Substitutions in an antibody Fv modelled against an FDX-ACB domain

The target was the FDX-ACB domain of the phenylalanine--tRNA ligase beta subunit from Cupriavidus pinatubonensis.

Target sequence: SKFPAAVRDLAVVVKQSVRVQDMLDSMRAALDKQGCGRFCQSLVLFDEFRPKAASAAIGADEKSLAFRVTLQDTGSTLQDETVDSAVRCMVDALGEAFQARLR

Starting Fv (heavy chain H: and light chain L:, each numbered sequentially): VH: QVQLVQSGAEVKKPGSSVKVSCKASGGTFSNHAYHWVRQAPGQGLEYLGYIHSLYRVTNYNEKFKGRVTITADKSTSTAYMELSSLRSEDTAVYYCARLLAYYGGGKIGYWGQGTMVTVSS VL: DVVMTQSPLSLPVTLGQPASISCRSSQSLVVYLGTNRLYWFQQRPGQSPRRLIYKASNRSSGVPDRFSGSGSGTDFTLKISRVEAEDVGVYYCMQNVAYHPTFGQGTKLEIK

Computed backbone of the complex, before any changes:
């Protein structure tokens, strides 16, 4: 009788100088501000691409990163609207702090 | 409420540099992005770049990369923009701004009062 | 760079009448789940700009409800339902989706 987890993946492009831990900290802070920090079971980087040369999609001084967030409430099933709002706040935090763009 | 207070007007010769300051007064400096935007007389807004005061990440409009440097000093709650190799077309009012204030979503972004930089021979 | 194109560039309006300003981007401004990173700024004569609208349709704190934003993707509109004297100034749209922010050319609103 465990309630289901909600999983969302984010793929973003940032400057290569942006540290992954700073991005994780920023997204975690956004979850906490939204009141969703207690639901966060995990937030992990699971894919990273660093181009050797510029392309149309990713500049030579940029990198592509993919994150997976898992949200779960022990007392109820989280509504999609709540999960999507939380993830939107995380995306906004990355955009504001690092000028991250979605891929 | 935070106010962004910029340094005073400057008159510069071509080929020189200018460094404009932007002090966060009456509020928190840290954990905000400070953007720089300029406006030539009678013209629209042009983006220069930003720095994030906590993470120290910078990004510059490619048009100005190589001539613009943006820094921040936590101890004085001040962001700086330096533009080198000045030309007459750099004559403009330079603004610092917290364009996309995170946390609180709907809060008004704050702009400094602007700093007139005049480049003349 | 993402090009932002405003129309009209000059907008004379009679007090009390509605006004509408168009902004078009050279690429879609949609990011996560339909969120559009499109912003509107107002610059009154002799003043610094201030943000009116964020994420295409959300009014910033302290902005009168006669201002509204709409649109999605590449086409956006700022409307003033009833123009007042204090609304004189230049209005700019701005994108924050790709590389760095860019602004439209500005629309100068004047009272006839």
């Amino acid at each position: 009788s465990k309630f289901p987890a909600a999983v969302r993946d984010l793929a973003v492009v940032v400057k290569q100088s942006v540290r992954v831990q700073d991005m994780l900290d920023s997204m975690r802070a956004a979850l906490d501000k939204q009141g969703c920090g207690r639901f966060c079971q995990s937030l992990v980087l699971f894919d990273e691409f660093r181009p050797k040369a510029a392309s149309a999609a990713i500049g030579a001084d940029e990198k592509s990163l993919a994150f997976r967030v898992t949200l779960q409430d022990t007392g109820s099933t989280l509504q999609d609207e709540t999960v999507d709002s939380a993830v939107r706040c995380m995306v906004d935090a990355l955009g504001e702090a690092f000028q991250a763009r979605l891929r | 409420q935070v106010q962004l207070v910029q340094s005073g007007a400057e008159v510069k010769k071509p080929g020189s540099s200018v460094k404009v300051s932007c002090k966060a007064s009456g509020g928190t400096f840290s954990n905000h992005a400070y953007h720089w935007v300029r406006q030539a007389p009678g013209q629209g807004l042009e983006y220069l770049g930003y720095i994030h005061s906590l993470y120290r990440v910078t990004n510059y409009n490619e048009k100005f990369k190589g001539r613009v440097t943006i820094t921040a000093d936590k101890s004085t709650s001040t962001a700086y923009m330096e533009l080198s190799s000045l030309r007459s077309e750099d004559t403009a009012v330079y603004y610092c701004a917290r364009l996309l204030a995170y946390y609180g979503g709907g809060k008004i972004g704050y702009w400094g009062q602007g700093t007139m930089v005049t480049v003349s021979s | 760079d993402v090009v932002m194109t405003q129309s009209p560039l000059s907008l004379p309006v009679t007090l009390g009448q509605p006004a509408s300003i168009s902004c078009r981007s050279s690429q879609s401004l949609v990011v996560y789940l339909g969120t559009n990173r499109l912003y509107w700024f107002q610059q009154r004569p002799g003043q610094s700009p201030r943000r009116l609208i964020y994420k295409a349709s959300n009014r910033s704190s302290g902005v009168p409800d006669r201002f509204s934003g709409s649109g999605s993707g590449t086409d956006f509109t700022l409307k003033i339902s009833r123009v007042e004297a204090e609304d004189v100034g230049v209005y700019y749209c701005m994108q924050n989706v790709a590389y760095h922010p860019t602004f439209g050319q500005g629309t100068k609103l004047e009272i006839k």

All structures and binding outcomes described here were predicted by computation, not measured.

(1) For binding to the target, L:V31I in CDR-L1 was predicted to be inconsequential relative to the starting design, which served as the first template. Valine had only grazed target L102, and isoleucine added equally marginal contact with target V91 and D92. Nearby, L:R37 traded its salt bridge with target D92 for a hydrogen bond to the target A100 backbone, and L:Y99 no longer rested on target R101. The substitution was not retained.

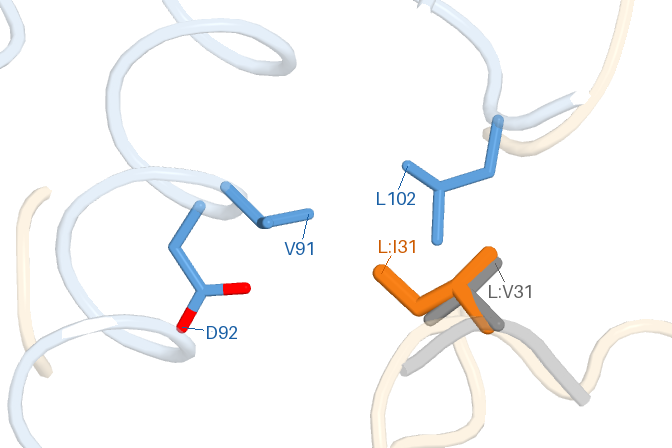
L:V31I beside target V91, D92 and L102, with the old side chain in gray, the new one in orange and target residues in blue. The close-ups each come from a single predicted structure, whose polar contacts are dashed; the discussion ignores those that don't recur across predictions.

(2) Per the model, L:K55N in CDR-L2 probably impaired recognition of the target. Lysine had formed a salt bridge with D92 on a target helix, whereas asparagine made no stable contact, and L:R37 also lost its hydrogen bond to the target V91 backbone. A short, neutral amide presumably lacked both the reach and the charge to engage the carboxylate. The template kept lysine.

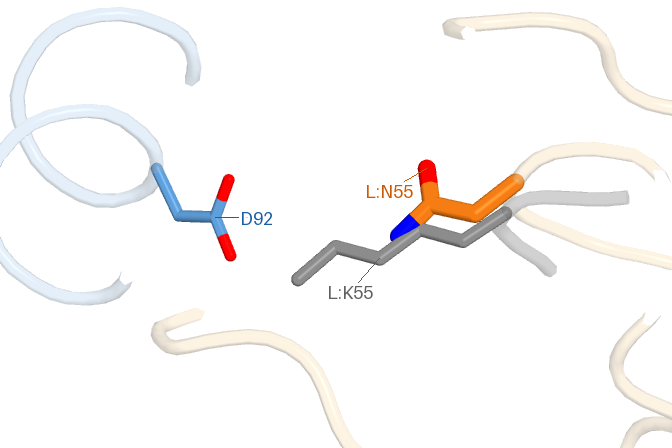
L:K55N shown with target D92.

(3) In the H:V57I variant, the modelled interaction with the target was preserved. This CDR-H2 valine lay against target F98, and isoleucine kept that contact while extending to target V18. L:R37 again switched from target D92 to the A100 backbone. The site apparently had room for an extra methylene group, but with no net benefit, and the template was unchanged.

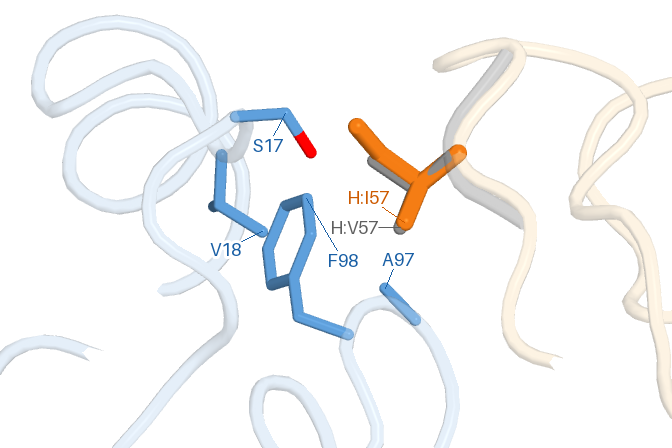
H:V57I with target S17, V18, A97 and F98.

(4) Within CDR-H3, H:Y103H greatly decreased the predicted affinity for the target. Tyrosine had rested against K33 on a target helix, a plausible pairing of an aromatic face with the aliphatic stem of lysine. The variant could not be placed reliably, so its contacts were unknown, although the smaller, more polar imidazole may have covered this surface poorly. Tyrosine was retained.

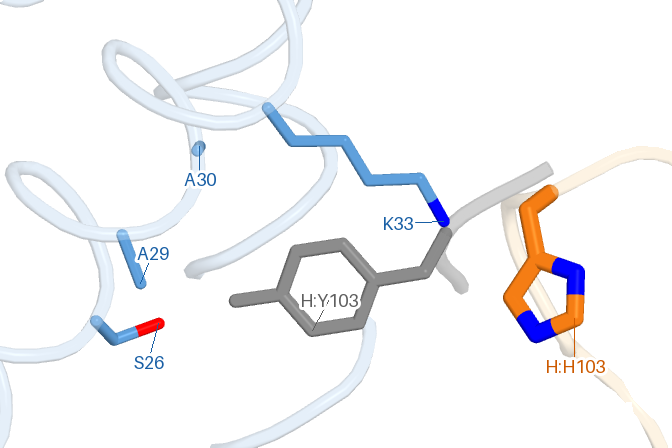
H:Y103H superposed on the template pose, near target S26, A29, A30 and K33.

(5) The computed verdict on H:Y55L in CDR-H2 was strongly detrimental. Tyrosine had spanned two helical stretches of the target, contacting D22 and S26 on one and A97 and F98 on the other. With leucine, no dependable binding mode emerged. Hydrophobicity alone seemed insufficient where a long, flat ring had fitted, and the substitution was discarded.

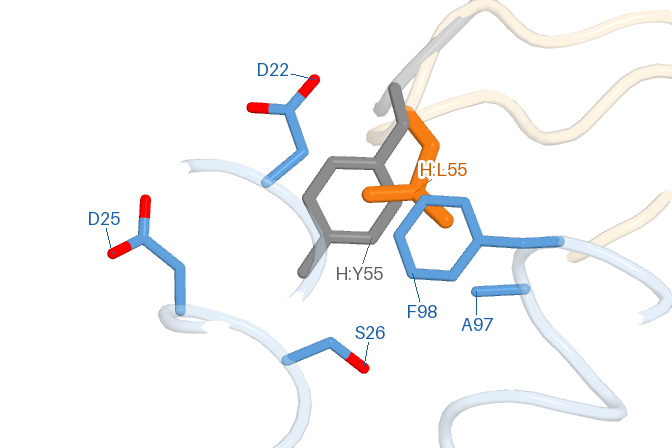
H:Y55L superposed on the template pose, among target D22, D25, S26, A97 and F98.

(6) For binding to the target, H:Y55K was predicted to be very harmful. Lysine could in principle have paired with the nearby target D22 or D25, but the model did not settle on a complex. Together with the leucine result, this suggested that the site depended on the tyrosine ring lying across target S26, A97 and F98, which a flexible cation could not mimic. The template stayed as it was.

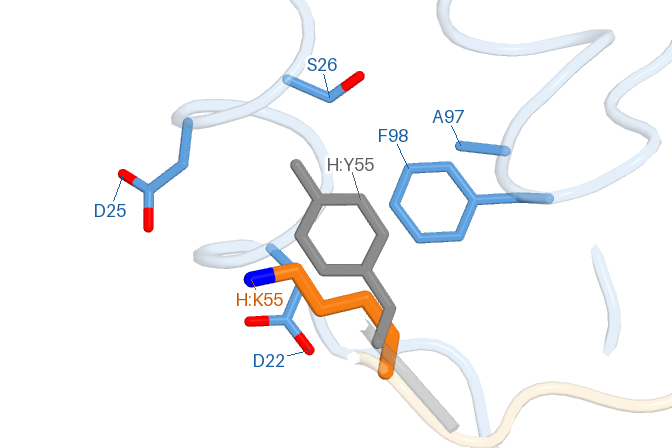
H:Y55K with target D22, D25, S26, A97 and F98.

(7) Per the model, L:P101N in CDR-L3 probably impaired recognition severely. Proline had made only glancing contact with target Q99, and the variant's placement was uncertain, so direct contacts did not explain the size of the effect. Because proline restricts the backbone, it may have held the loop in a shape needed by its neighbours. It remained in the template.

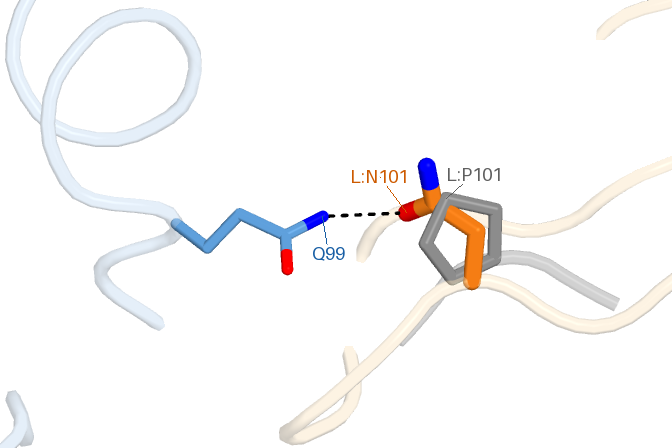
L:P101N next to target Q99.

(8) In the H:Y102L variant, the predicted interaction was greatly weakened. This CDR-H3 tyrosine had contacted target A30 and D92, while its backbone hydrogen-bonded to target E96. No trustworthy pose was obtained with leucine. Since leucine could still have offered the same backbone group, loss of the ring's reach between the two helical stretches was the likelier cause. The variant was set aside.

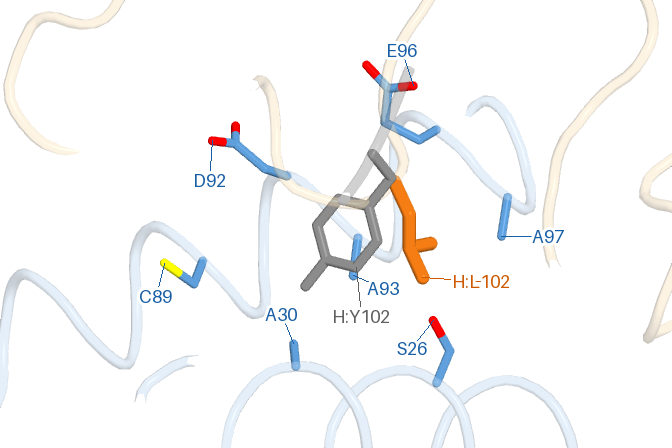
H:Y102L amid target residues including A30, D92, A93 and E96.

(9) Also within CDR-H3, H:L100K sharply decreased the expected affinity. Leucine had only brushed target E96. Rather than pairing with that glutamate, lysine ended up close to the positively charged target R103, in a different binding pose. Charge repulsion there, or the loss of a hydrophobic residue supporting the loop, could have contributed. Leucine was kept.

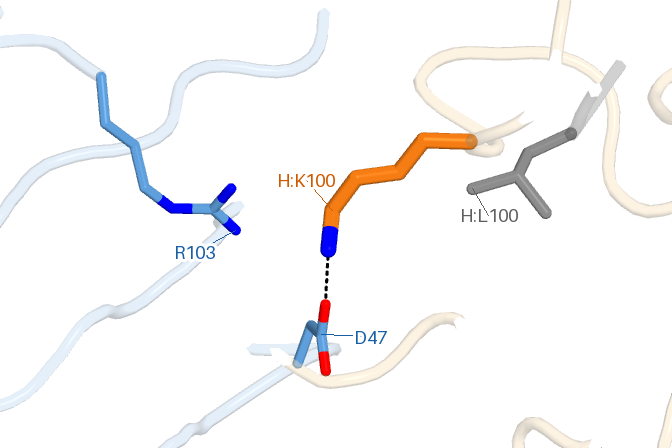
H:L100K with target D47 and R103, the template superposed on the variant's pose.

(10) The computed verdict on L:A98G in CDR-L3 was beneficial. Both residues made only marginal contact with target R101, so the local contact did not explain the gain. Elsewhere, H:N59 came to lie against target K15 and H:Y103 against target A93, possibly because glycine let the loops settle differently. L:R37 also moved from target D92 to the A100 backbone, although that switch had accompanied no improvement in variants 1 and 3. This variant became the template.

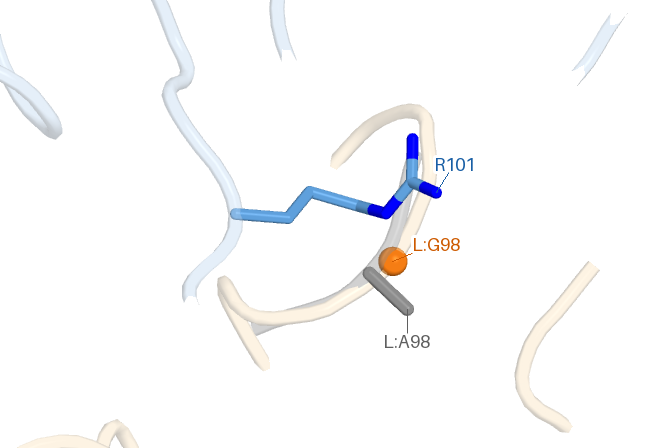
L:A98G beside target R101.

(11) For binding to the target, H:Y55G was predicted to be very harmful. Glycine removed the entire side chain that had covered target D22, S26, A97 and F98, and the complex could no longer be modelled with confidence. As with leucine and lysine, loss of the aromatic ring was the simplest explanation. The substitution was not adopted.

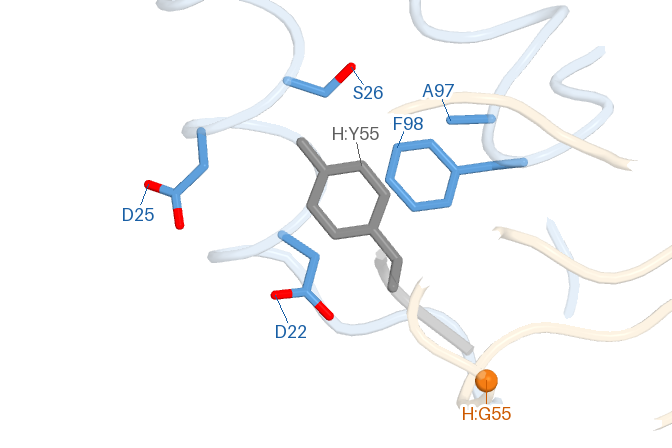
H:Y55G superposed on the template pose, with target D22, D25, S26, A97 and F98.

(12) Per the model, L:Y32F in CDR-L1 probably impaired recognition. Tyrosine had lain along a helical face formed by target D84, V87, R88 and V91. Phenylalanine retained only V87 of these and picked up target L102, while L:R37 lost its hydrogen bond to the target V91 backbone. Although no hydrogen bond from the hydroxyl to the target was seen, that group may have helped seat the ring on this partly charged surface. Tyrosine stayed.

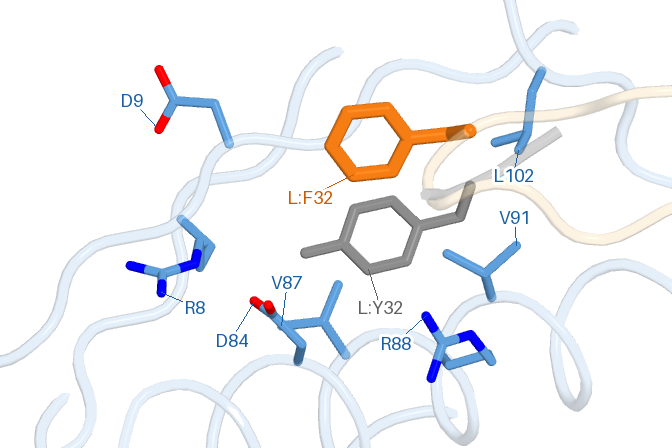
L:Y32F near target residues including D84, V87, R88, V91 and L102.

(13) In the H:Y103W variant, the modelled interaction was weakened. In the template, tyrosine contacted target A30, K33 and A93. Tryptophan kept A30 and K33 and added a hydrogen bond to target E96, but lost A93. The new bond apparently did not compensate for the altered fit, and with histidine also disfavored, the site seemed matched to the size and shape of tyrosine. The template was unchanged.

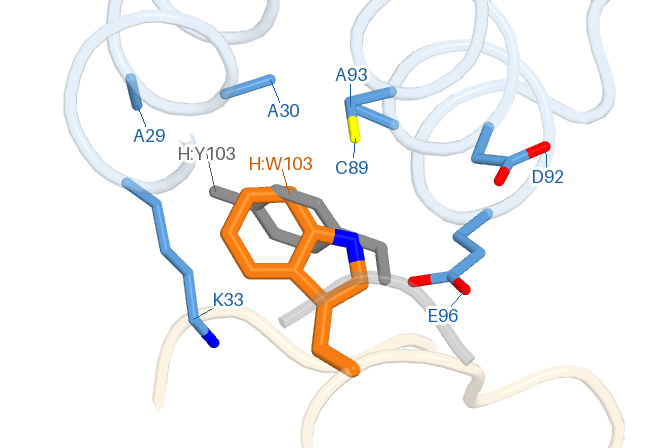
H:Y103W among target residues including A30, K33, A93 and E96.

(14) Within CDR-H2, H:N59P greatly decreased the predicted affinity. Asparagine had contacted target K15 and hydrogen-bonded to target Q99, whereas the proline variant had no well-defined placement. Proline removed both the side-chain amide and the backbone NH, and may also have distorted this segment of the binder. Asparagine was retained.

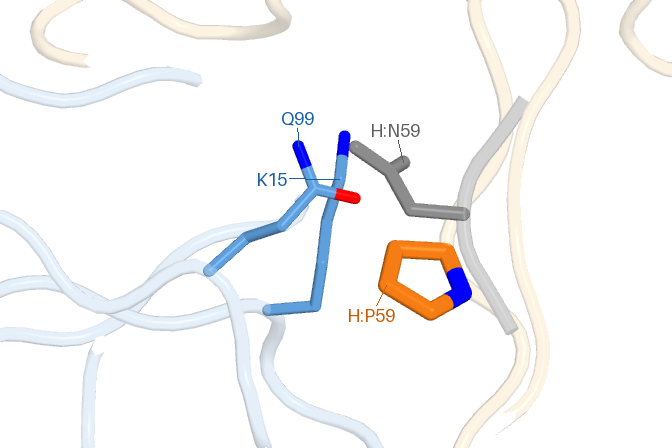
H:N59P with target K15 and Q99.

(15) The computed verdict on L:T35D in CDR-L1 was beneficial. Threonine had hydrogen-bonded to the helical target residue R88, whereas aspartate lay against it and formed a salt bridge. L:Y32 also gained contact with target L10. These gains presumably outweighed the proximity of like charges (L:D35 to target D92, and L:K55 to target R88) and the loss of the bond between L:R37 and the target V91 backbone. The substitution joined L:A98G in the template.

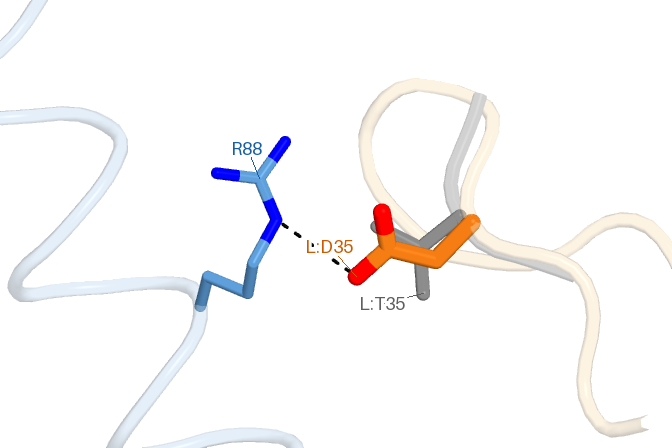
L:T35D beside target R88.

(16) For binding to the target, H:Y50E in CDR-H2 was predicted to be very harmful. Tyrosine had covered target A97 and Q99, where a helix gave way to a loop, and had hydrogen-bonded to the A97 backbone. Glutamate contacted and hydrogen-bonded to Q99 but left A97. Framework H:Y47 and H:N59 both lost their bonds to Q99, and H:N59 lost its packing against target K15. A carboxylate probably could replace neither the ring surface nor the hydroxyl donor at the helix end. The variant was discarded.

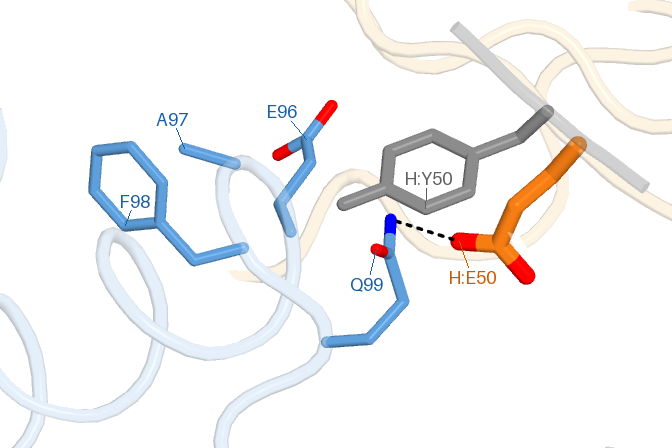
H:Y50E with target E96, A97, F98 and Q99.

(17) Per the model, H:H52F in CDR-H2 probably enhanced recognition. Histidine had contacted target A97 alone, while phenylalanine covered both E96 and A97, suggesting that a larger, nonpolar ring better suited this helix surface. New hydrogen bonds linked H:Y50 to the target Q99 backbone, H:N59 to target K15, and the L:L33 backbone to target R88. The H:Y47 and H:N59 contacts lost in variant 16 were lost here too, implying that they were dispensable. The substitution was carried forward.

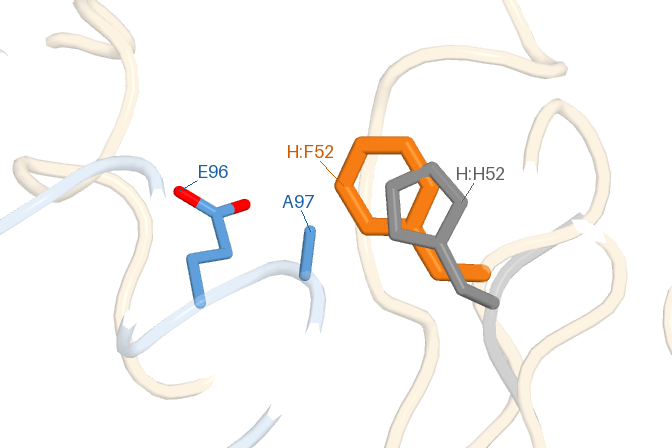
H:H52F beside target E96 and A97.

The best design combined L:A98G, L:T35D and H:H52F. Its predicted binding was far better than that of the starting Fv, and its interface was modelled with confidence.

Final Fv: VH: QVQLVQSGAEVKKPGSSVKVSCKASGGTFSNHAYHWVRQAPGQGLEYLGYIFSLYRVTNYNEKFKGRVTITADKSTSTAYMELSSLRSEDTAVYYCARLLAYYGGGKIGYWGQGTMVTVSS VL: DVVMTQSPLSLPVTLGQPASISCRSSQSLVVYLGDNRLYWFQQRPGQSPRRLIYKASNRSSGVPDRFSGSGSGTDFTLKISRVEAEDVGVYYCMQNVGYHPTFGQGTKLEIK

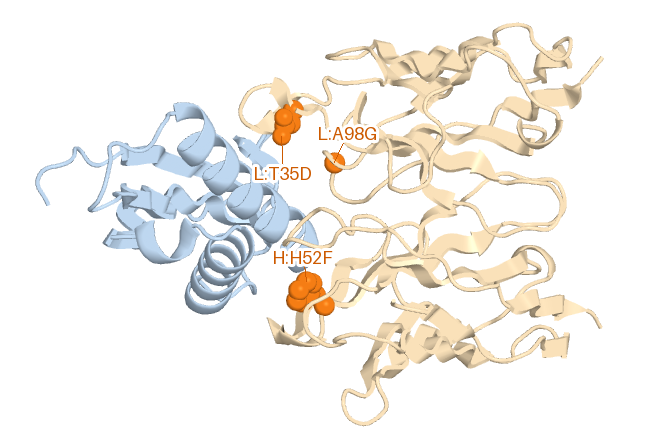
The final complex, with the target in pale blue, the binder in pale orange and the L:A98G, L:T35D and H:H52F substitutions as orange spheres.

Overall, the predictions favored an aromatic CDR-H2 surface around target E96 to Q99: tyrosine at H:50 to bond to the backbone, phenylalanine at H:52 to cover E96 and A97, and tyrosine at H:55 to span from A97 and F98 to D22 and S26. Either valine or isoleucine at H:57 suited target F98, and asparagine at H:59 provided a polar partner for target K15. On the light chain, they favored tyrosine at L:32 against target V87, R88 and V91, with complementary charges alongside: aspartate at L:35 for target R88 and lysine at L:55 for target D92. Glycine was preferred at L:98, where its backbone hydrogen-bonded to target Q99 in the final model.

The predictions disfavored every tested replacement of a tyrosine, even by another aromatic residue. This included H:Y102 and H:Y103, although neither was among the main contacts of the final model. They also argued against removing the charge at L:55, placing lysine at H:100, introducing proline at H:59 or giving up the proline at L:101.